Recognition of archease by a helical minibinder

The target is the protein archease from an unclassified member of the Deltaproteobacteria: MGYELVEHTADIGIRVWADDAKGLFEEAARGFFDIITDIKNVTAQIERTVTVRGSGWEEVMVAWLTELLYLYEVKGLLFCDFSVAEADRGKVKGIARGERFNEKRHSIKTVVKAVTYHQLEIREQDGRWHTQIIFDI

The starting binder has 92 residues: NEEEEEEEEEERLYRLFLEFDRQMYRIYRKNYEKLGPKNKKAFKSLEKDFDSLLWEVLKAASRNGKMSYEEAEEEMRRLFEIYLEKAKELIQ

This is the structural model for those sequences.
């Protein structure tokens, strides 16, 4: 399981890999928030349950990260820990854990404007799950 | 009360954003492989640009109040119509 930063022109993204679909969604969210902030400075104090649906893995992934972005940008919640309980081609249900943004404790590294479908493909090959997600900044 | 009504409007707008974003992706996915290289590149740009435009409308209504929820819904529908026209030109 893991993720790595991918830079492309004026945008930023992550390449993510995991041993199953649940892990892929967990690591995608972790990598996403590590782009936004130094995730090590976020404490898991509060929880939010996130359930998203879509048609196929790509729609569900975008819905998953977009809901988390919405919670951050509109509700002021930074997340650092993610547990996905259900993951299939139509649905993801998980818990995001973090805390309210605090200027004295948290630094924002990147302002993400949108989670995009750009070049998005979710693949399972040889028992490994892979994706690349591009964010508009 | 007014806070509950505002949250309901905000969530409705968010769901509308997500639905339009999905419809744009579905149109892209269905038609992308049929295109020549120039139009493939143009379609990728179209998808990215309109994803961002719709999200910015959502934020304008939700986060900073620059736009009412009714105005934001109208703007999202307008943007989606423009997307459809531009996508149709690329698919021909």

The site combines a helical surface of the target, where acidic E58, E59, E67 and E73 lie among V62, T66, L69 and Y70, with a strand and loop running from K113 to L120. The binder meets it with its first two helices. All structures and outcomes here are computed predictions, and none has been measured experimentally. Each design is made from, and compared with, the best so far, called the incumbent. Mutated positions always belong to the binder.

The first design changes W to M at position 55 and F to Y at position 80. W55, in helix 2, rests against target T66, L69, Y70, K113 and A114 and hydrogen-bonds to the K113 backbone; F80, in helix 3, has no steady contact. In the prediction, the mutant looks like a large step backward. No reliable binding pose emerges. Loss of the broad indole ring is a plausible cause, though the mutations are not separated.

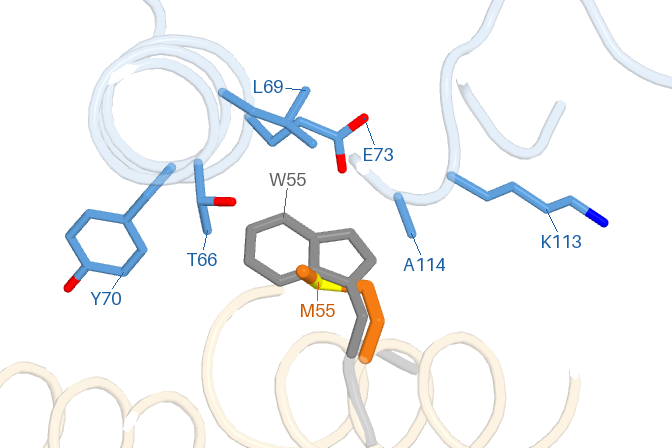
W to M at position 55, overlaid on the earlier pose, with the old side chain gray, the new one orange and target residues including L69, Y70 and K113 blue. Here and below, any dashes link polar atoms that lie close in one sampled model; some don't hold up in repeat predictions, and the text doesn't count them.

Next come F to L at position 17 and R to S at position 29, where helix 1 grazes target T66 and S55, respectively. With both in place, predicted binding is far weaker than the incumbent's. The pose is uncertain, and such light contacts do not explain the loss.

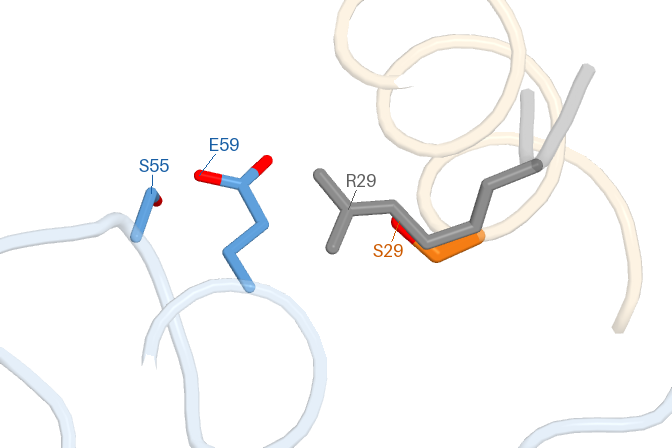
R to S at position 29, with target S55 and E59.

Y to E at position 25 accompanies K to E at position 44. The tyrosine lies against target E58, E59 and Y117, the lysine against target H118. The variant is expected to bind worse. Its placement is unresolved, but an added carboxylate may be repelled by the target's glutamates.

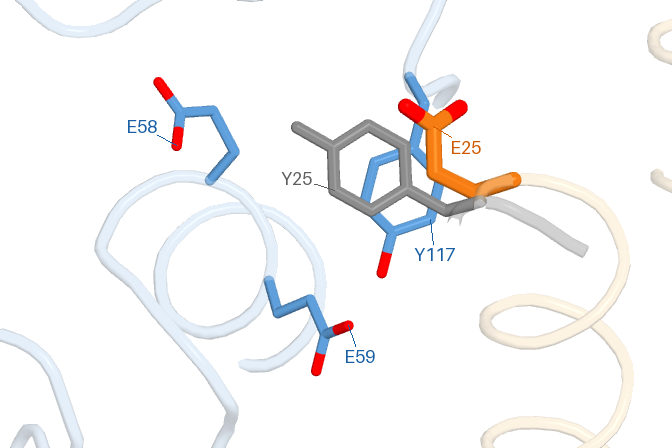
Y to E at position 25, with target E58, E59 and Y117.

Another design pairs R to S at position 22 with Y to S at position 25. Both original residues touch target E59, and the arginine hydrogen-bonds to the target R53 backbone. The pair appears to impair modelled binding severely. No clear pose remains, perhaps because serines are too small to cover this surface.

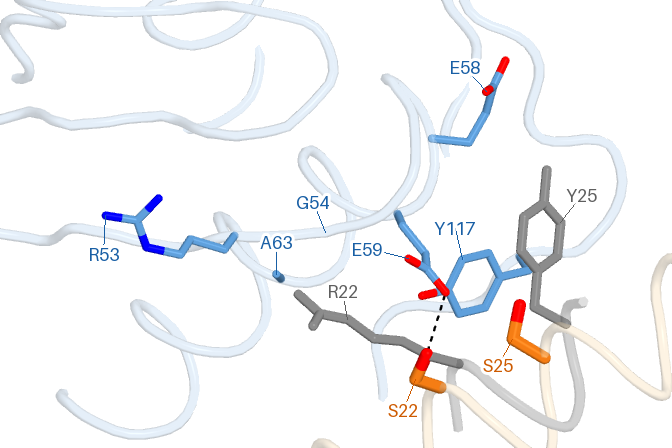
Serines at positions 22 and 25, with target R53, E59 and Y117.

D to E at position 21 lengthens a side chain touching target Y117, while R to E at position 22 reverses the charge beside target E59. Carrying both, the binder forms a far weaker predicted interaction. Its geometry is undetermined, but charge repulsion is a reasonable inference.

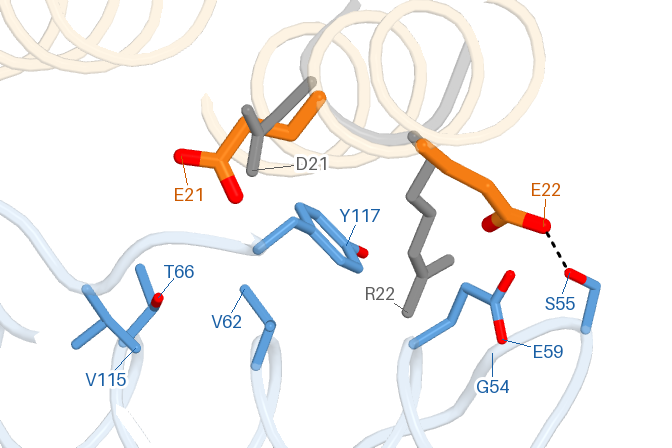
Glutamates at positions 21 and 22, with target E59, V62 and Y117.

In helix 2, E to W at position 47 joins K to R at position 59. The glutamate has no steady partner, and the lysine leans on target E73. The computed result looks like a step backward. Without a dependable pose, neither the added bulk nor the reshaped cation can be singled out.

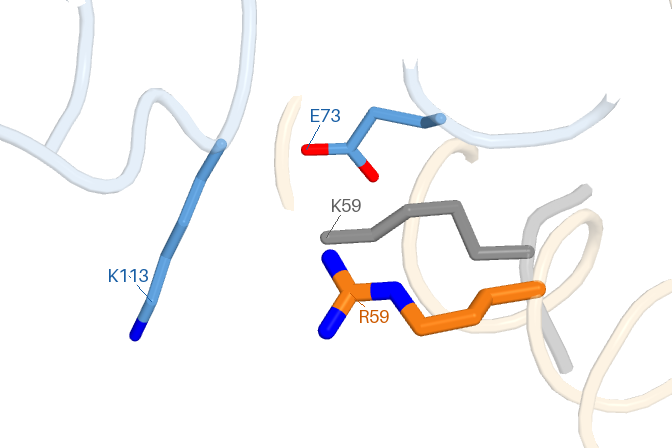
K to R at position 59, overlaid on the earlier pose, with target E73 and K113.

The next mutations are R to V at position 26, which forms a salt bridge with target E59, and S to L at position 62, which touches target V74. With these in place, modelled binding is much weaker. The binder finds no settled position; a lost charge pair or crowding by leucine could be responsible.

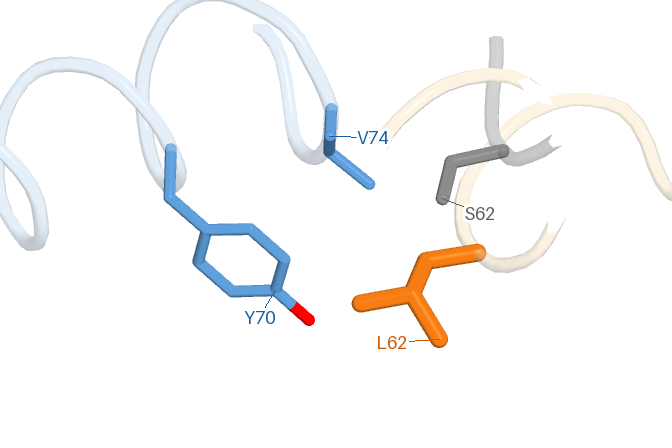
S to L at position 62, with target Y70 and V74.

Y to E at position 25 returns, now with R to Y at position 29. The original tyrosine covers target E58, E59 and Y117, and the arginine brushes target S55. This variant probably binds far worse, by prediction. Its contacts are unresolved, but both mutations make the binder more negative near an acidic patch.

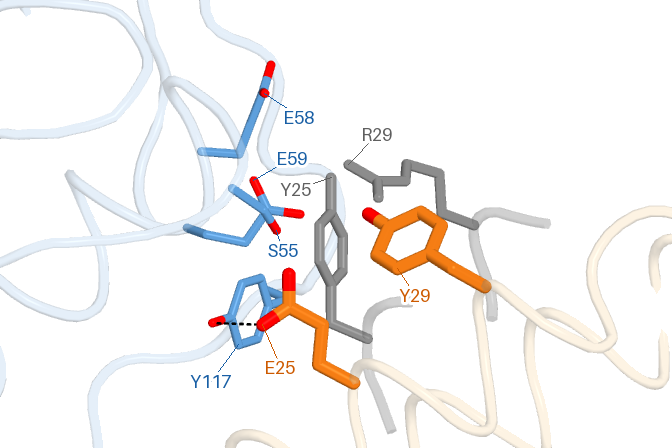
Y to E at position 25 and R to Y at position 29, with target S55, E58 and E59.

R to Y at position 26 replaces the salt-bridge partner of target E59, and D to H at position 51 alters a residue skimming target T116 and Y117. Together they appear to weaken predicted binding greatly. No trustworthy pose results, and the missing arginine is again a possible cause.

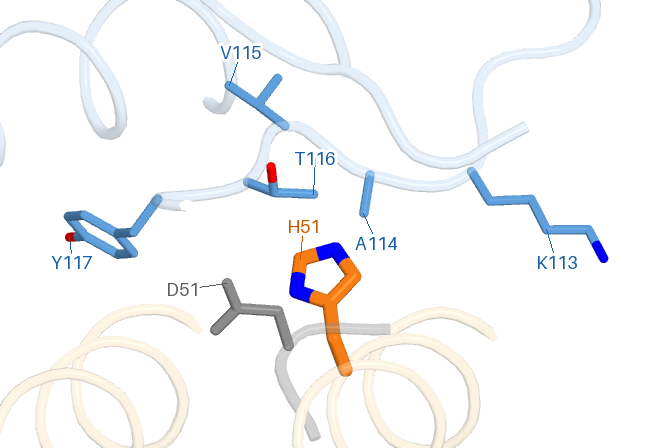
D to H at position 51, with target T116 and Y117.

E to L at position 10 comes with R to L at position 22. The glutamate hydrogen-bonds to target Y70 and pairs with target K75; the arginine meets target R53 and E59. Carrying these leucines, the binder has a much weaker computed interaction. Its pose is unclear, possibly because leucine can supply none of those polar bonds.

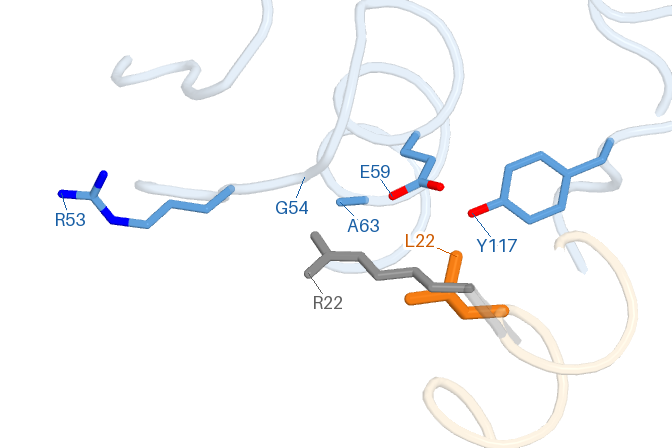
R to L at position 22, with target R53, G54 and E59.

The following design makes Y to F at position 14 and Y to M at position 25. Y14 touches target Y70 and hydrogen-bonds to target E67, while Y25 covers target E58, E59 and Y117. In the prediction, this mutant looks like an improvement, and it becomes the incumbent. The pose shifts: F14 contacts target T66, E67 and Y70, and M25 contacts target E59, V62 and Y117. Binder L18 also reaches target T66, although binder S52 loses its bond to target D136. Less polar side chains may settle better against the target helix.

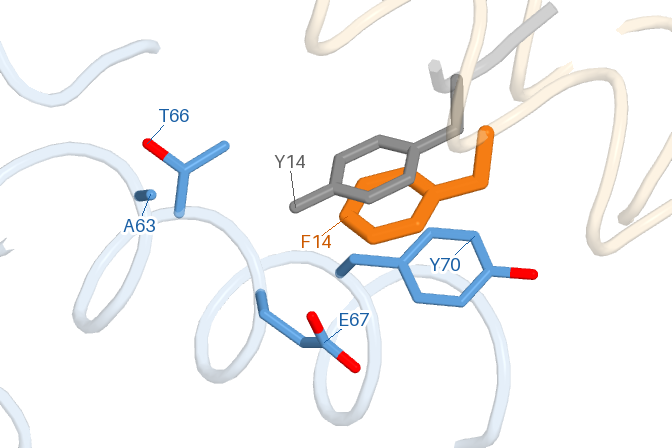
Y to F at position 14, with target T66, E67 and Y70.

On that background come D to Q at position 21 and R to F at position 22. The aspartate grazes target V62 and Y117, and the arginine bonds to target E59 and the R53 backbone. With both in place, predicted binding is far stronger, and both are carried forward. Q21 rests on target V62, F22 spreads over target G54, E59 and A63, and binder Y28 gains a hydrogen bond to the target Q119 backbone. A neutral amide may suit the acidic surroundings, while the target's glycine and alanine leave room for a ring.

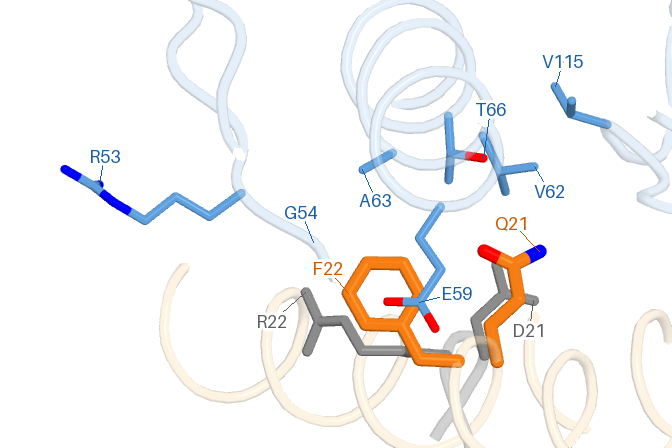
R to F at position 22 and D to Q at position 21, with target G54, E59, V62 and A63.

F to A at position 22 removes that ring from target G54, E59 and A63, while K to Q at position 44 changes a neighbor of target H118. The variant is predicted to bind about equally, so the incumbent stays. A22 touches only target E59, and Q44 hydrogen-bonds to target H118. Either the new bond offsets lost packing, or the ring matters less than its contacts suggest.

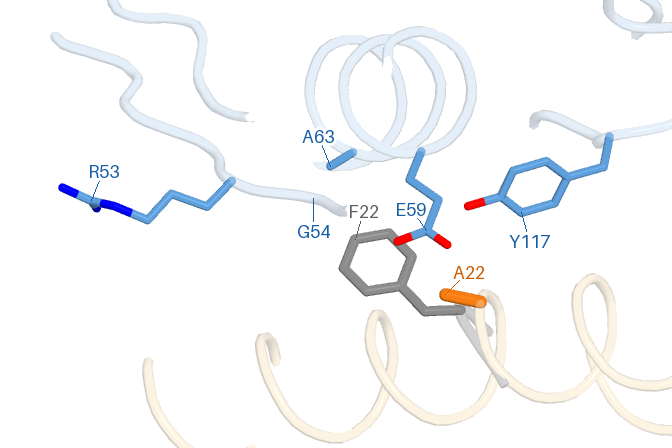
F to A at position 22, with target G54, E59 and A63.

Next are E to Y at position 47 and K to A at position 59. In the incumbent, the glutamate hydrogen-bonds to target Y117 and H118, and the lysine pairs with target E73. The mutations appear to impair computed binding sharply. Neither new residue holds a steady contact, suggesting that helix 2 loses anchors on both sides of the site.

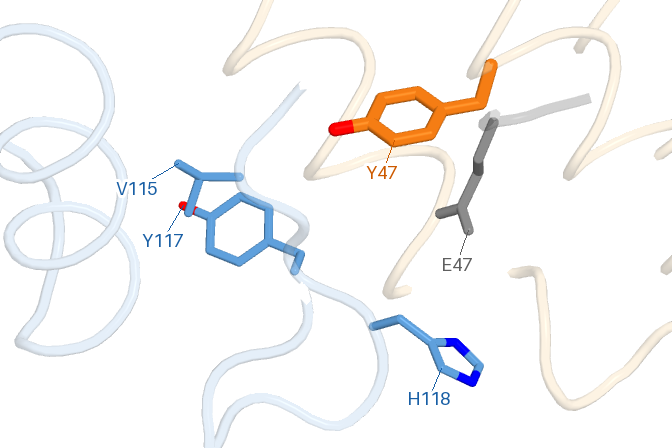
E to Y at position 47, with target V115, Y117 and H118.

Y to Q at position 28 accompanies L to R at position 58. The tyrosine engages target Y117, H118 and the Q119 backbone; the leucine lies on target Y70. Carrying both mutations, the binder forms a far weaker modelled interaction. Q28 retains only target Y117, R58 pairs with target E73, and the pose shifts, parting binder E10 from target Y70 and K75. New salt bridges apparently cannot repay the lost contacts.

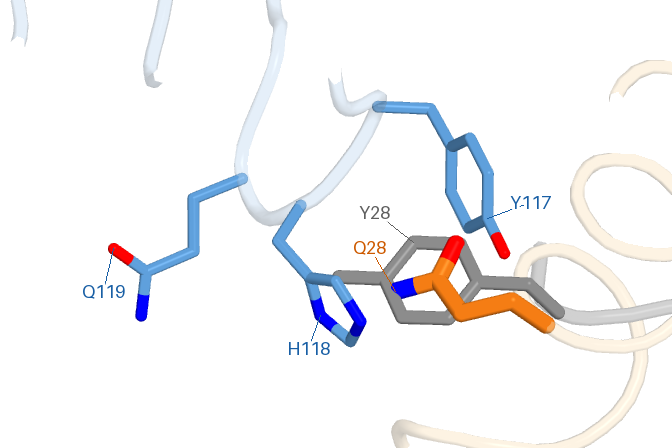
Y to Q at position 28, with target Y117, H118 and Q119.

E to D at position 10 shortens the partner of target Y70 and K75, and Y to S at position 28 takes the ring off target Y117 and H118. By prediction this looks like a wash, and the incumbent remains. D10 keeps the salt bridge to target K75, S28 hydrogen-bonds to target H118, and binder E33 bonds to target Q119. These polar links may compensate for reduced packing.

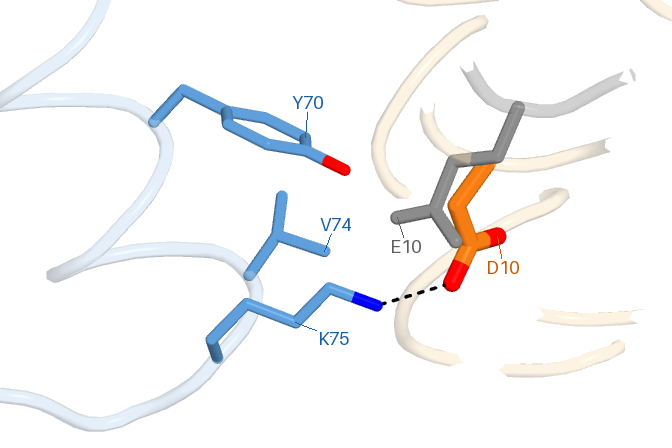
E to D at position 10, with target Y70, V74 and K75.

F to R at position 22 and M to Y at position 25 restore starting residues where the incumbent covers target G54, E58, E59, V62, A63 and Y117. With these in place, expected binding is far weaker. R22 regains the target R53 backbone and Y25 touches target E59 and Y117, but their coverage of the rest lapses. This patch seems to favor nonpolar packing.

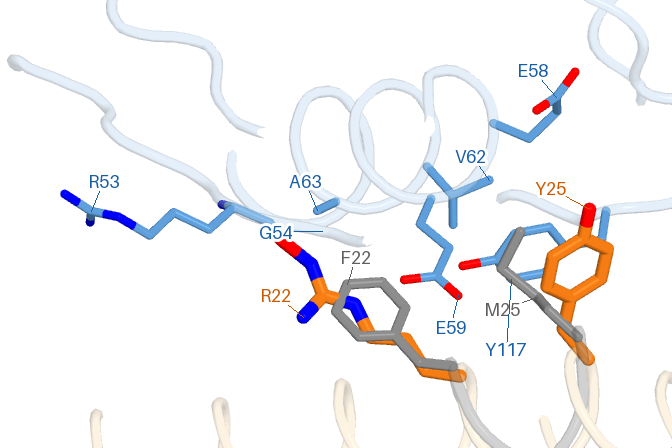
F to R at position 22 and M to Y at position 25, with target R53, E59, V62 and Y117.

D to E at position 51 joins W to R at position 55. The aspartate brushes target Y117, and the tryptophan sits on target T66, L69 and Y70. The variant probably binds far worse, according to the computation. No convincing pose appears, consistent with a flexible cation substituting poorly for an indole on a largely nonpolar surface.

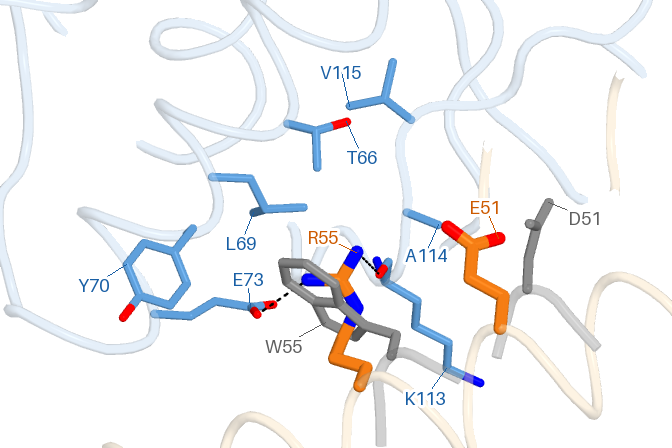
W to R at position 55 and D to E at position 51, with target T66, L69 and Y70.

K to Y at position 44 comes with E to Q at position 47. The lysine touches target H118, and the glutamate hydrogen-bonds to target Y117 and H118. The pair appears to improve predicted binding and is kept. Y44 lies against target H8, T116 and H118 and hydrogen-bonds to target D11. Q47 contacts target T116 and Y117, bonding to the latter's backbone, while binder Q21 gains a bond to the target V115 backbone. The ring plausibly broadens the interface, while the amides suit exposed backbone.

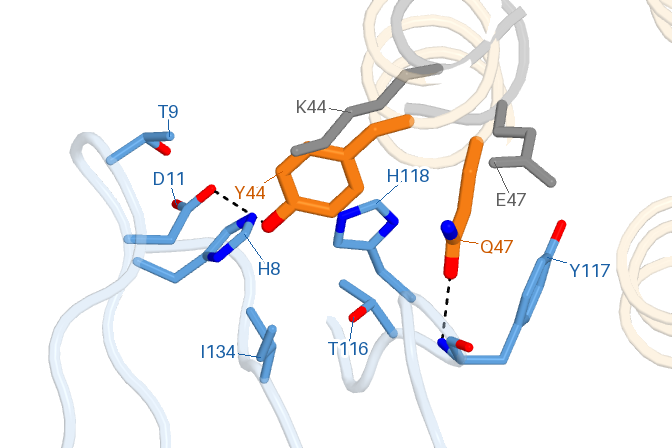
K to Y at position 44 and E to Q at position 47, with target H8, D11, T116, Y117 and H118.

This design is the best overall, with a confidently modelled interface and predicted binding far better than the start. It carries F14, Q21, F22, M25, Y44 and Q47: NEEEEEEEEEERLFRLFLEFQFQMMRIYRKNYEKLGPKNKKAFYSLQKDFDSLLWEVLKAASRNGKMSYEEAEEEMRRLFEIYLEKAKELIQ

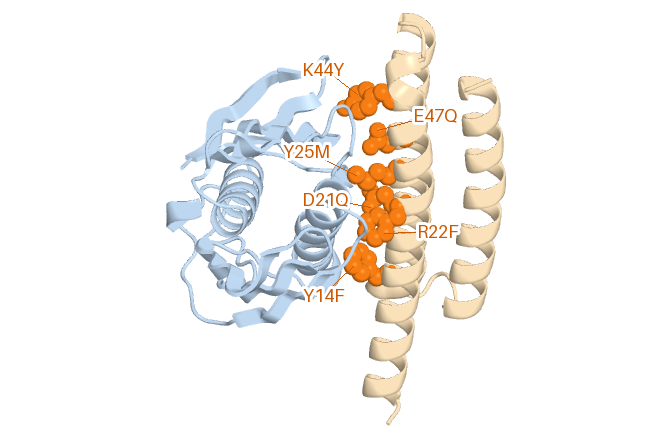
The final complex, with the target pale blue, the binder pale orange and side chains that differ from the start as orange spheres.

The predictions favor a binder whose first helix lays nonpolar side chains at positions 14, 22 and 25 along the target from G54 to Y70, although alanine at 22 is tolerated alongside glutamine at 44. Toward target V115 to H118, they favor neutral amides at binder positions 21 and 47, a hydrogen-bonding aromatic at 44, and a residue at 28 that bonds to the loop. They also favor retaining binder W55 and L58 against target Y70, an acid at position 10 for target K75, and cations at 26 and 59 for target E59 and E73. They disfavor acids at binder positions 22 and 25, loss of the indole at 55, and charge at 58. Because every mutation comes paired with another, each single-position preference remains an inference.